Biochemist: The target is coenzyme PQQ synthesis protein D from Ignavibacteria, possibly just one domain of it: MFKKNKNLSEVNYLELTPIRNYNHIEEEKNKVSVLVPRFTNKFLVKYLVPRLKSPDIKVKLDKFGSAAWLKADGNKNVQLICDELLSEFGEEINPVVERVTKFYTQLYQYQFISFKELKERK

The starting binder is a nanobody: QVQLVESGGGLVQAGGSLTLSCVASGRTFSTYAMGWFRQAPGKEREFVAAISASGGSTNYADSVKGRFTISRDDAKNTVYLQMNSLKPEETAVYYCAATELLIISSQEELYEYWGQGTQVTVSS

This is the structural model for those sequences.
Amino acid sequence: MFKKNKNLSEVNYLELTPIRNYNHIEEEKNKVSVLVPRFTNKFLVKYLVPRLKSPDIKVKLDKFGSAAWLKADGNKNVQLICDELLSEFGEEINPVVERVTKFYTQLYQYQFISFKELKERK
Amino acid sequence: QVQLVESGGGLVQAGGSLTLSCVASGRTFSTYAMGWFRQAPGKEREFVAAISASGGSTNYADSVKGRFTISRDDAKNTVYLQMNSLKPEETAVYYCAATELLIISSQEELYEYWGQGTQVTVSS
Repeated sequence: MFKKNKNLSEVNYLELTPIRNYNHIEEEKNKVSVLVPRFTNKFLVKYLVPRLKSPDIKVKLDKFGSAAWLKADGNKNVQLICDELLSEFGEEINPVVERVTKFYTQLYQYQFISFKELKERK
Repeated sequence: QVQLVESGGGLVQAGGSLTLSCVASGRTFSTYAMGWFRQAPGKEREFVAAISASGGSTNYADSVKGRFTISRDDAKNTVYLQMNSLKPEETAVYYCAATELLIISSQEELYEYWGQGTQVTVSS
């Protein structure tokens, strides 16, 4: 079961800098599967997970989602990522801002990514 | 915000073929990834196939690879599942599902909208 964050209706997503929270595998160019841990309880992780055939749920992304995932490295805001994706895929990815912003919003809600600007500072 | 209606189910003999259709109502069908899931009596719902919003990427359950083909026609707001060489164990209610996520995932929790399903019965 995937954990969810609250919706970020008050922010301009284009200015946010996404950063991945999970590992992934890339089988081919733009063929990414995100590796989501099945369990987060530290007891289950320590004693049960090593005995499982597969400790992670694999979430396959499409080619656009794969490219967007890979660009979520904490170094680029969403606007720059959209510009790069449009350059890479051309008209095929349009409407790129709508698609990518929605995708990152949902990834944030599922805790697949964080936004650098929204992290609490100590 | 999207309503999905499946059709094309029915009775077919083992080894036969059937094409399922799912018509989406609402705007922006072209931005939705689409999937097919099925639920046999007494079993949990399982993934069958998914197609990306662009139609350029697909994913199939191992049990149907080579026999089933998912496709889409954005002009008709329709996703299809061509099922060939059908087996009795593929008797189930088949559900169409949609998400705006850029996925071809088998994880049903990631699909936001669901149809009511269409019955497929494969007789031996």

Where do they meet?

Structural biologist: Mostly through the binder's CDR3 loop, with support from CDR2. CDR3 pairs its backbone with that of target K60 and D62, and rests side chains against target F2, V59, F64, F103 and Y110. Numbering runs sequentially along each chain and follows no antibody scheme. All the structures and binding effects discussed here are predicted rather than measured.

Biochemist: Take the starting design as the reference, until a mutant outranks it. What do A53P and L101Y do together?

Structural biologist: Binder A53, in CDR2, grazes target D62 and R99. L101, in CDR3, lies against target F103 and Q106, and its backbone hydrogen-bonds to Q106. The mutant ranks far lower. It has no reliable bound arrangement, and neither change can be singled out as the cause.

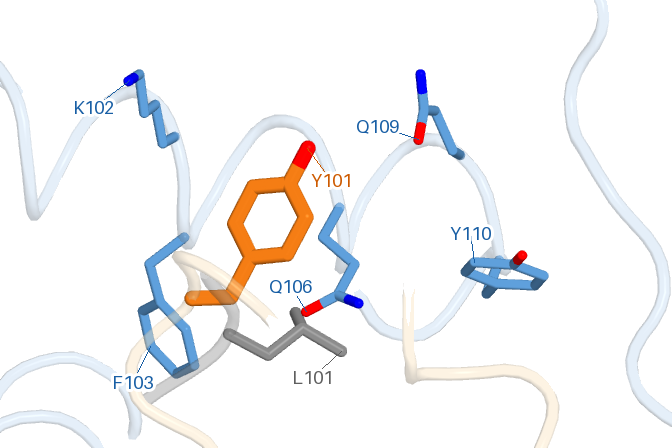
The binder's L101Y change, old side chain gray and new one orange, with target F103, Q106 and Y110 in blue. Dashes in these pictures mark polar contacts in a single prediction; some don't hold up in repeat predictions, and the text doesn't count them.

Biochemist: And A53Y alone?

Structural biologist: Replacing that alanine beside target D62 and R99 is predicted to be strongly deleterious. No convincing complex emerges, possibly because there is too little room for a ring.

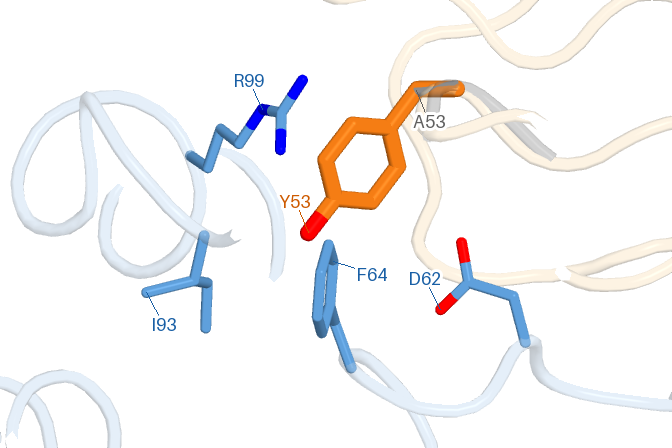
A53Y overlaid on the reference pose, near target D62, F64, I93 and R99.

Biochemist: What about T31N with L102D?

Structural biologist: Binder T31, in CDR1, has no steady partner. L102, in CDR3, sits against target F64, G65 and F103 and shares a backbone hydrogen bond with D62. This mutant ranks lower. The binder shifts: its N31 hydrogen-bonds to target K102 and a few other contacts form, but its E100 loses a salt bridge to that lysine. The new aspartate gives up leucine's contacts and lies near the like charge of target D62, a likely cost.

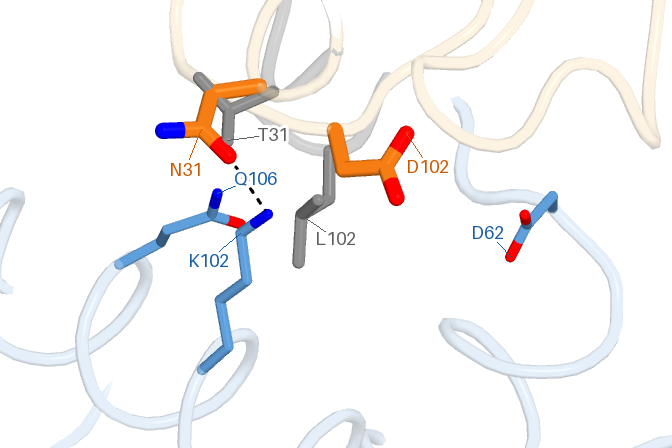
L102D and T31N, with the old binder overlaid on the new pose, near target D62, K102 and Q106.

Biochemist: How does S105Q fare?

Structural biologist: This CDR3 serine bonds backbone to backbone with target K60. Glutamine is expected to hurt badly, leaving the binder without a dependable placement. A backbone bond doesn't explain a side-chain preference, though the loop may need a small residue here to hold its shape.

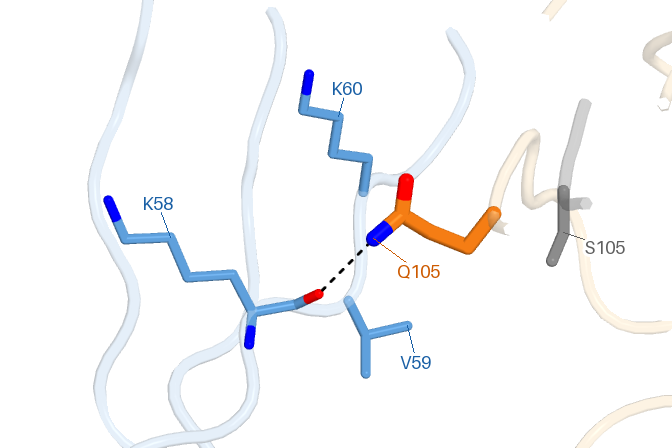
S105Q beside target K58, V59 and K60.

Biochemist: Suppose L102Y comes with S105N?

Structural biologist: The leucine contacts target F64, G65 and F103, and both binder positions pair with the target's backbone. The combination ranks far lower, with no trustworthy pose. Since changing S105 can be damaging by itself, this says little about aromatic rings at binder position 102.

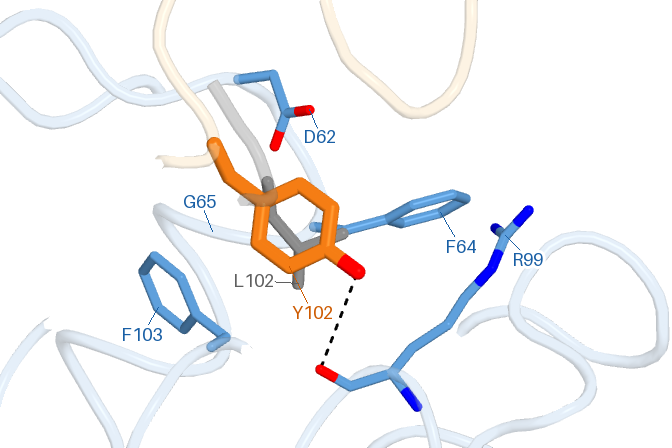
L102Y among target D62, F64, G65, R99 and F103.

Biochemist: And S54K with S105Q?

Structural biologist: Binder S54, in CDR2, touches target F64, while S105 has its bond to target K60. The pair is predicted to be strongly deleterious, and its placement is uncertain. S105Q alone does as much, so the lysine's effect is unknown.

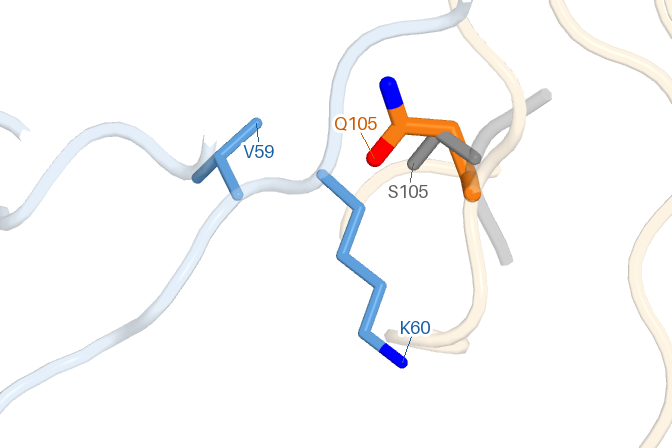
S105Q next to target V59 and K60.

Biochemist: What happens with A53I and E112Y?

Structural biologist: Both original contacts are faint: binder A53 with target D62 and R99, and E112, in CDR3, with target Q106. The mutant ranks lower. The new tyrosine hydrogen-bonds to target Q106 and Y110 and leans on the latter, but isoleucine gains nothing, and binder S54 leaves target F64. Bulk at position 53 may displace CDR2, although the two changes aren't separated.

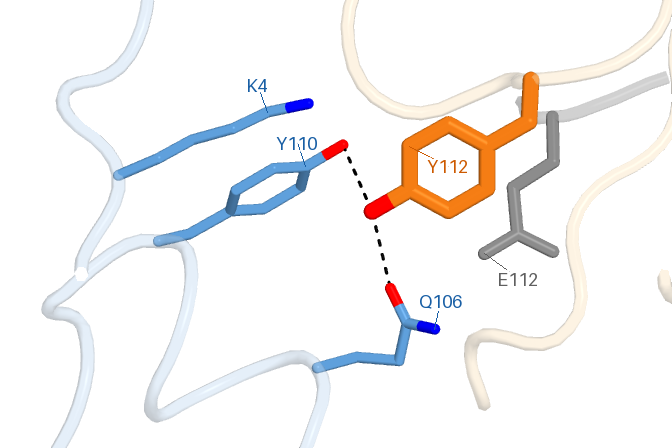
E112Y with target K4, Q106 and Y110.

Biochemist: What does I104M do?

Structural biologist: Binder I104, in CDR3, lies across target K60 and D62 and pairs with the K60 backbone. Methionine is expected to hurt. It retains both interactions with K60 but loses D62. Isoleucine's branching near the backbone favors extended chains, so it may also support the pairing better.

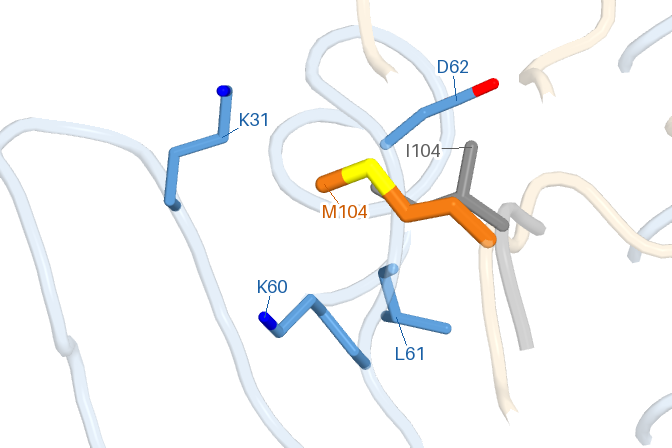
I104M near target K31, K60, L61 and D62.

Biochemist: How about S52N with L110P?

Structural biologist: Binder S52, in CDR2, touches target D62, and binder L110, in CDR3, nestles against target F2, V59 and Y110. This mutant ranks far lower and finds no clear position on the target. Proline could distort the loop and uncover that hydrophobic patch, but the asparagine may contribute too.

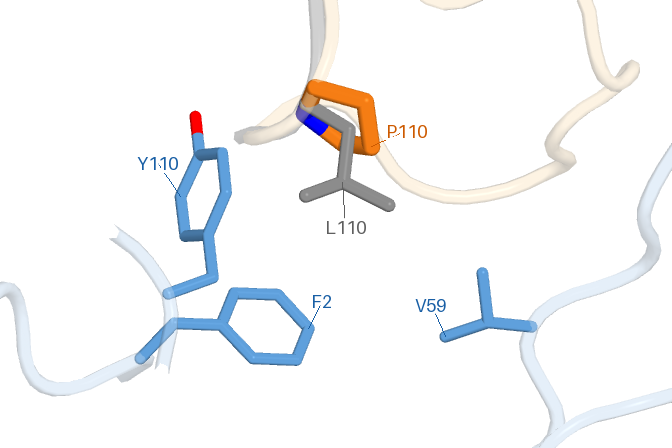
L110P overlaid on the reference pose, with target F2, V59 and Y110.

Biochemist: And L101M with E109G?

Structural biologist: Binder L101 contacts target F103 and Q106, and E109, also in CDR3, rests on target F2. The pair is predicted to be beneficial and becomes the reference. Methionine keeps the contact and backbone bond with target Q106 while trading F103 for Y110. Glycine only brushes target F2 and Y110, and binder S54 loses target F64. A more adaptable side chain or a freer loop might account for the gain, but neither is isolated.

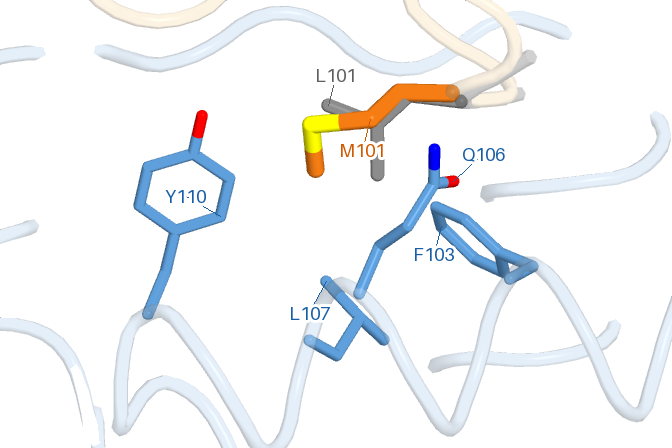
L101M beside target F103, Q106, L107 and Y110.

Biochemist: With M101 and G109 carried forward, what does L102M do?

Structural biologist: The leucine still meets target F64, G65 and F103. The change is predicted to be neutral, so the reference stands. Methionine preserves those contacts and the backbone bond while also reaching target R99, suggesting that another nonpolar chain of similar size serves equally well.

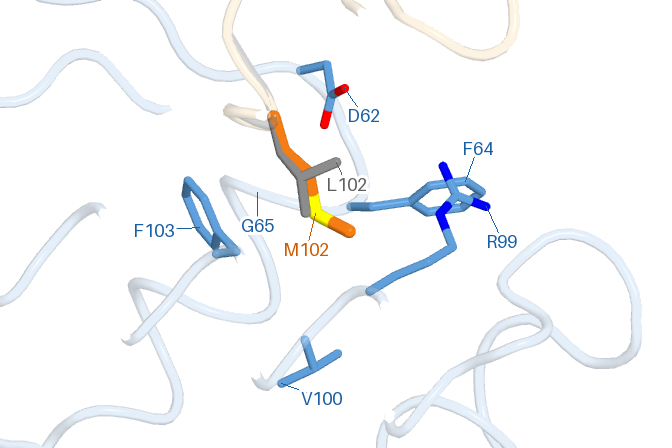
L102M among target F64, G65, R99, V100 and F103.

Biochemist: And G109P?

Structural biologist: The glycine makes only glancing contact with target F2 and Y110. Proline ranks about the same and isn't kept. It settles against target F2, and tolerance of so rigid a residue argues that flexibility here isn't essential.

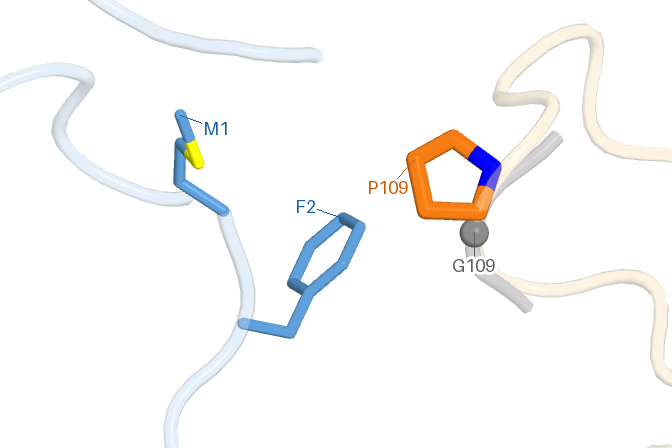
G109P near target M1 and F2.

Biochemist: What about N59Y together with L110Y?

Structural biologist: Binder N59, in CDR2, lies against target K60, and L110 covers target F2, V59 and Y110. These changes are expected to hurt severely. No reliable pose remains. A polar-tipped ring may fit the leucine's patch poorly, though either tyrosine could be responsible.

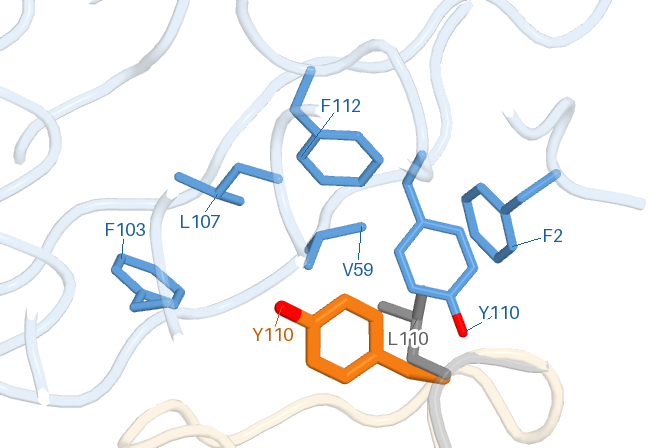
L110Y overlaid on the reference pose, near target F2, V59, Y110 and F112.

Biochemist: And L110F by itself?

Structural biologist: That replaces the same leucine on target F2, V59 and Y110, and it ranks lower. The ring reaches target F112 but loses F2, and binder M101 loses its backbone bond to target Q106. Shape seems to matter at this patch as well as hydrophobicity.

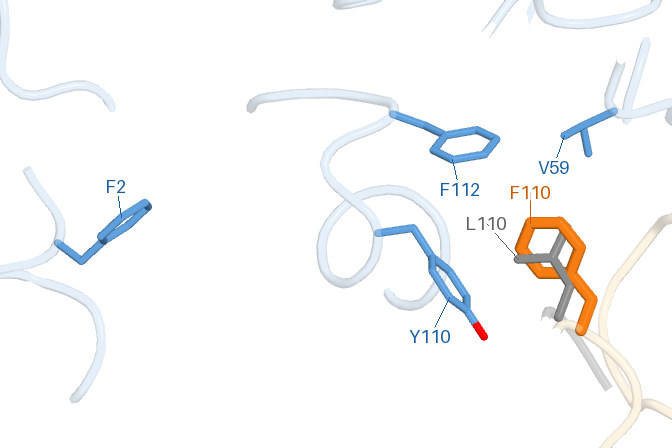
L110F with target F2, V59, Y110 and F112.

Biochemist: How do L102I and G109D fare?

Structural biologist: Binder L102 sits on target F64, G65 and F103, while G109 skims target F2 and Y110. The mutant ranks far lower, without a credible bound arrangement. Isoleucine's branching might fit badly, or aspartate might be unwelcome beside those aromatic rings. There are no dependable contacts to settle it.

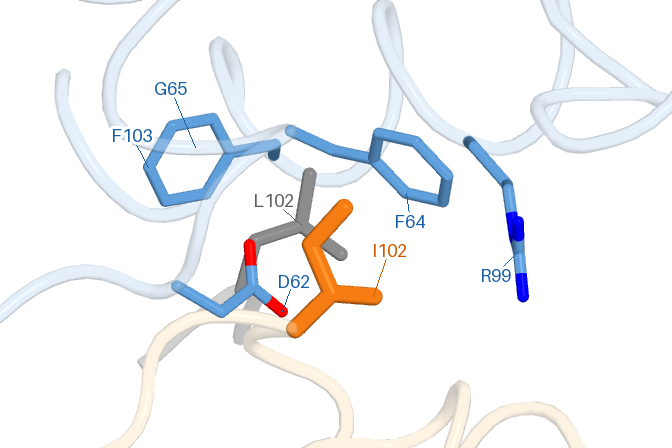
L102I overlaid on the reference pose, near target D62, F64, G65 and F103.

Biochemist: What of L102Q with I104T?

Structural biologist: The leucine covers target F64, G65 and F103, the isoleucine lies on target K60 and D62, and both make backbone bonds. The combination is predicted to be strongly deleterious. Its docking is unresolved, plausibly because two polar side chains replace the nonpolar surface around those bonds.

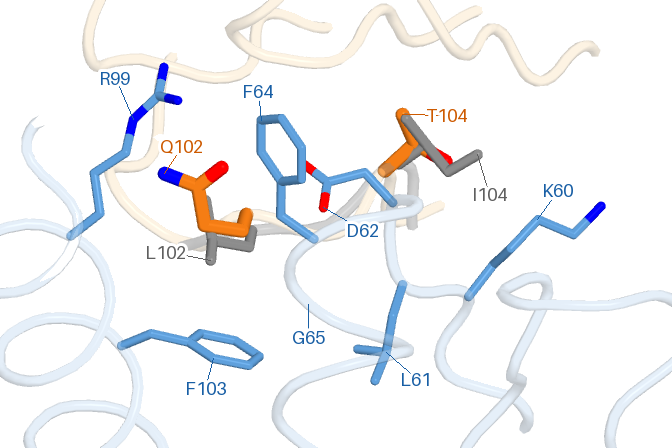
L102Q and I104T overlaid on the reference pose, with target K60, D62, F64 and F103.

Biochemist: What does L102W do?

Structural biologist: Again the starting point is leucine against target F64, G65 and F103, with a backbone bond to D62. Tryptophan ranks higher and joins the reference. It keeps all of that and adds packing with target D62, A68, I93, R99 and V100, although binder M101 loses its backbone bond to target Q106. The likely explanation is a largely hydrophobic pocket that leucine only partly fills.

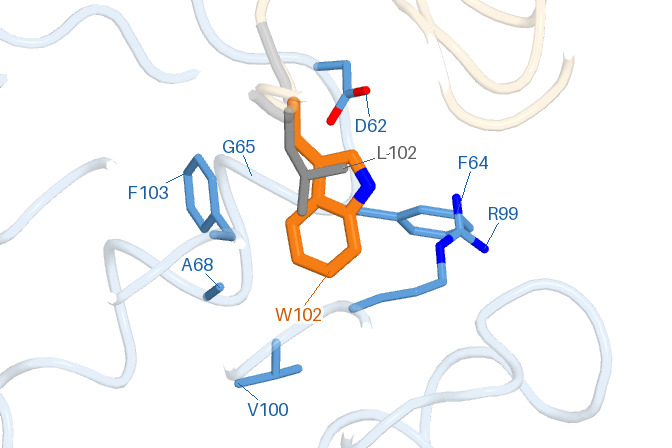
L102W among target D62, F64, A68, R99, V100 and F103.

Biochemist: From there, what about S57D with W102F?

Structural biologist: In the reference, binder S57, in CDR2, just grazes target K63, while W102 occupies that pocket. The pair is expected to help, and both changes are kept. Aspartate forms a salt bridge with target K31 and hydrogen-bonds to the K63 backbone, though it also lies against the negatively charged target D62. Phenylalanine holds the backbone bond and target F64, G65, R99, V100 and F103, giving up packing with D62, A68 and I93. The new polar contacts may supply the gain, so this doesn't establish that phenylalanine beats tryptophan.

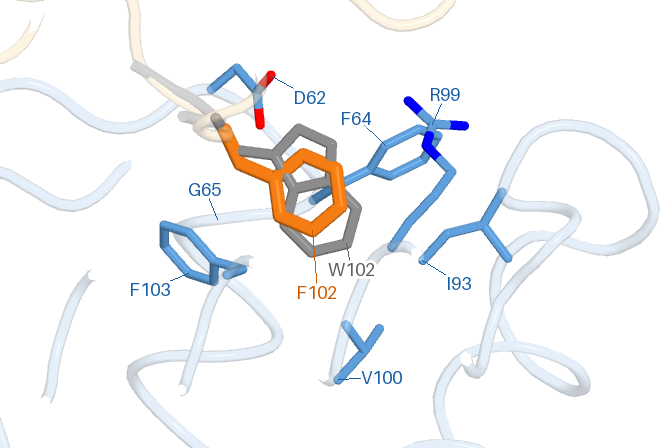
W102F among target F64, G65, I93, R99, V100 and F103.

Biochemist: Which design ranks highest overall?

Structural biologist: That one, which carries S57D, L101M, L102F and E109G and ranks far higher than the start, with a confidently predicted interface: QVQLVESGGGLVQAGGSLTLSCVASGRTFSTYAMGWFRQAPGKEREFVAAISASGGDTNYADSVKGRFTISRDDAKNTVYLQMNSLKPEETAVYYCAATEMFIISSQEGLYEYWGQGTQVTVSS

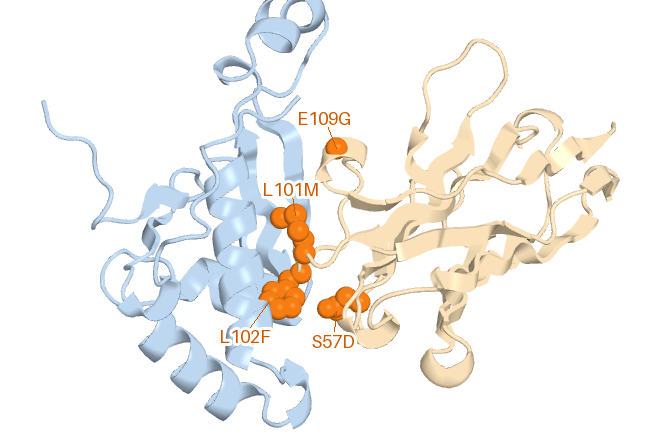
The final complex, with the target pale blue, the binder pale orange and side chains that differ from the start as orange spheres.

Biochemist: So what does this target want from a binder?

Structural biologist: The predictions favor a CDR3 that pairs with the backbone of target K60 and D62 through binder positions 104 and 102. Position 102 does best with a large nonpolar ring, tryptophan or phenylalanine, in the pocket by target F64, V100 and F103. Isoleucine is preferred at 104, serine at 105, and leucine at 110 against target F2, V59 and Y110.

Around that core, the top design sets binder D57 and E100 opposite target K31 and K102, and binder M101 against target F103, Q106 and Y110. Binder position 109 accepts glycine or proline. The support for D57, M101 and G109 comes only from paired changes.

Biochemist: And what should be avoided?

Structural biologist: Single changes argue against tyrosine at binder position 53, methionine at 104, glutamine at 105 and phenylalanine at 110. Paired changes suggest, less firmly, avoiding charged or polar residues at 102. The predictions favor added bulk where there is a pocket to fill, and extra contacts alone don't guarantee a higher rank.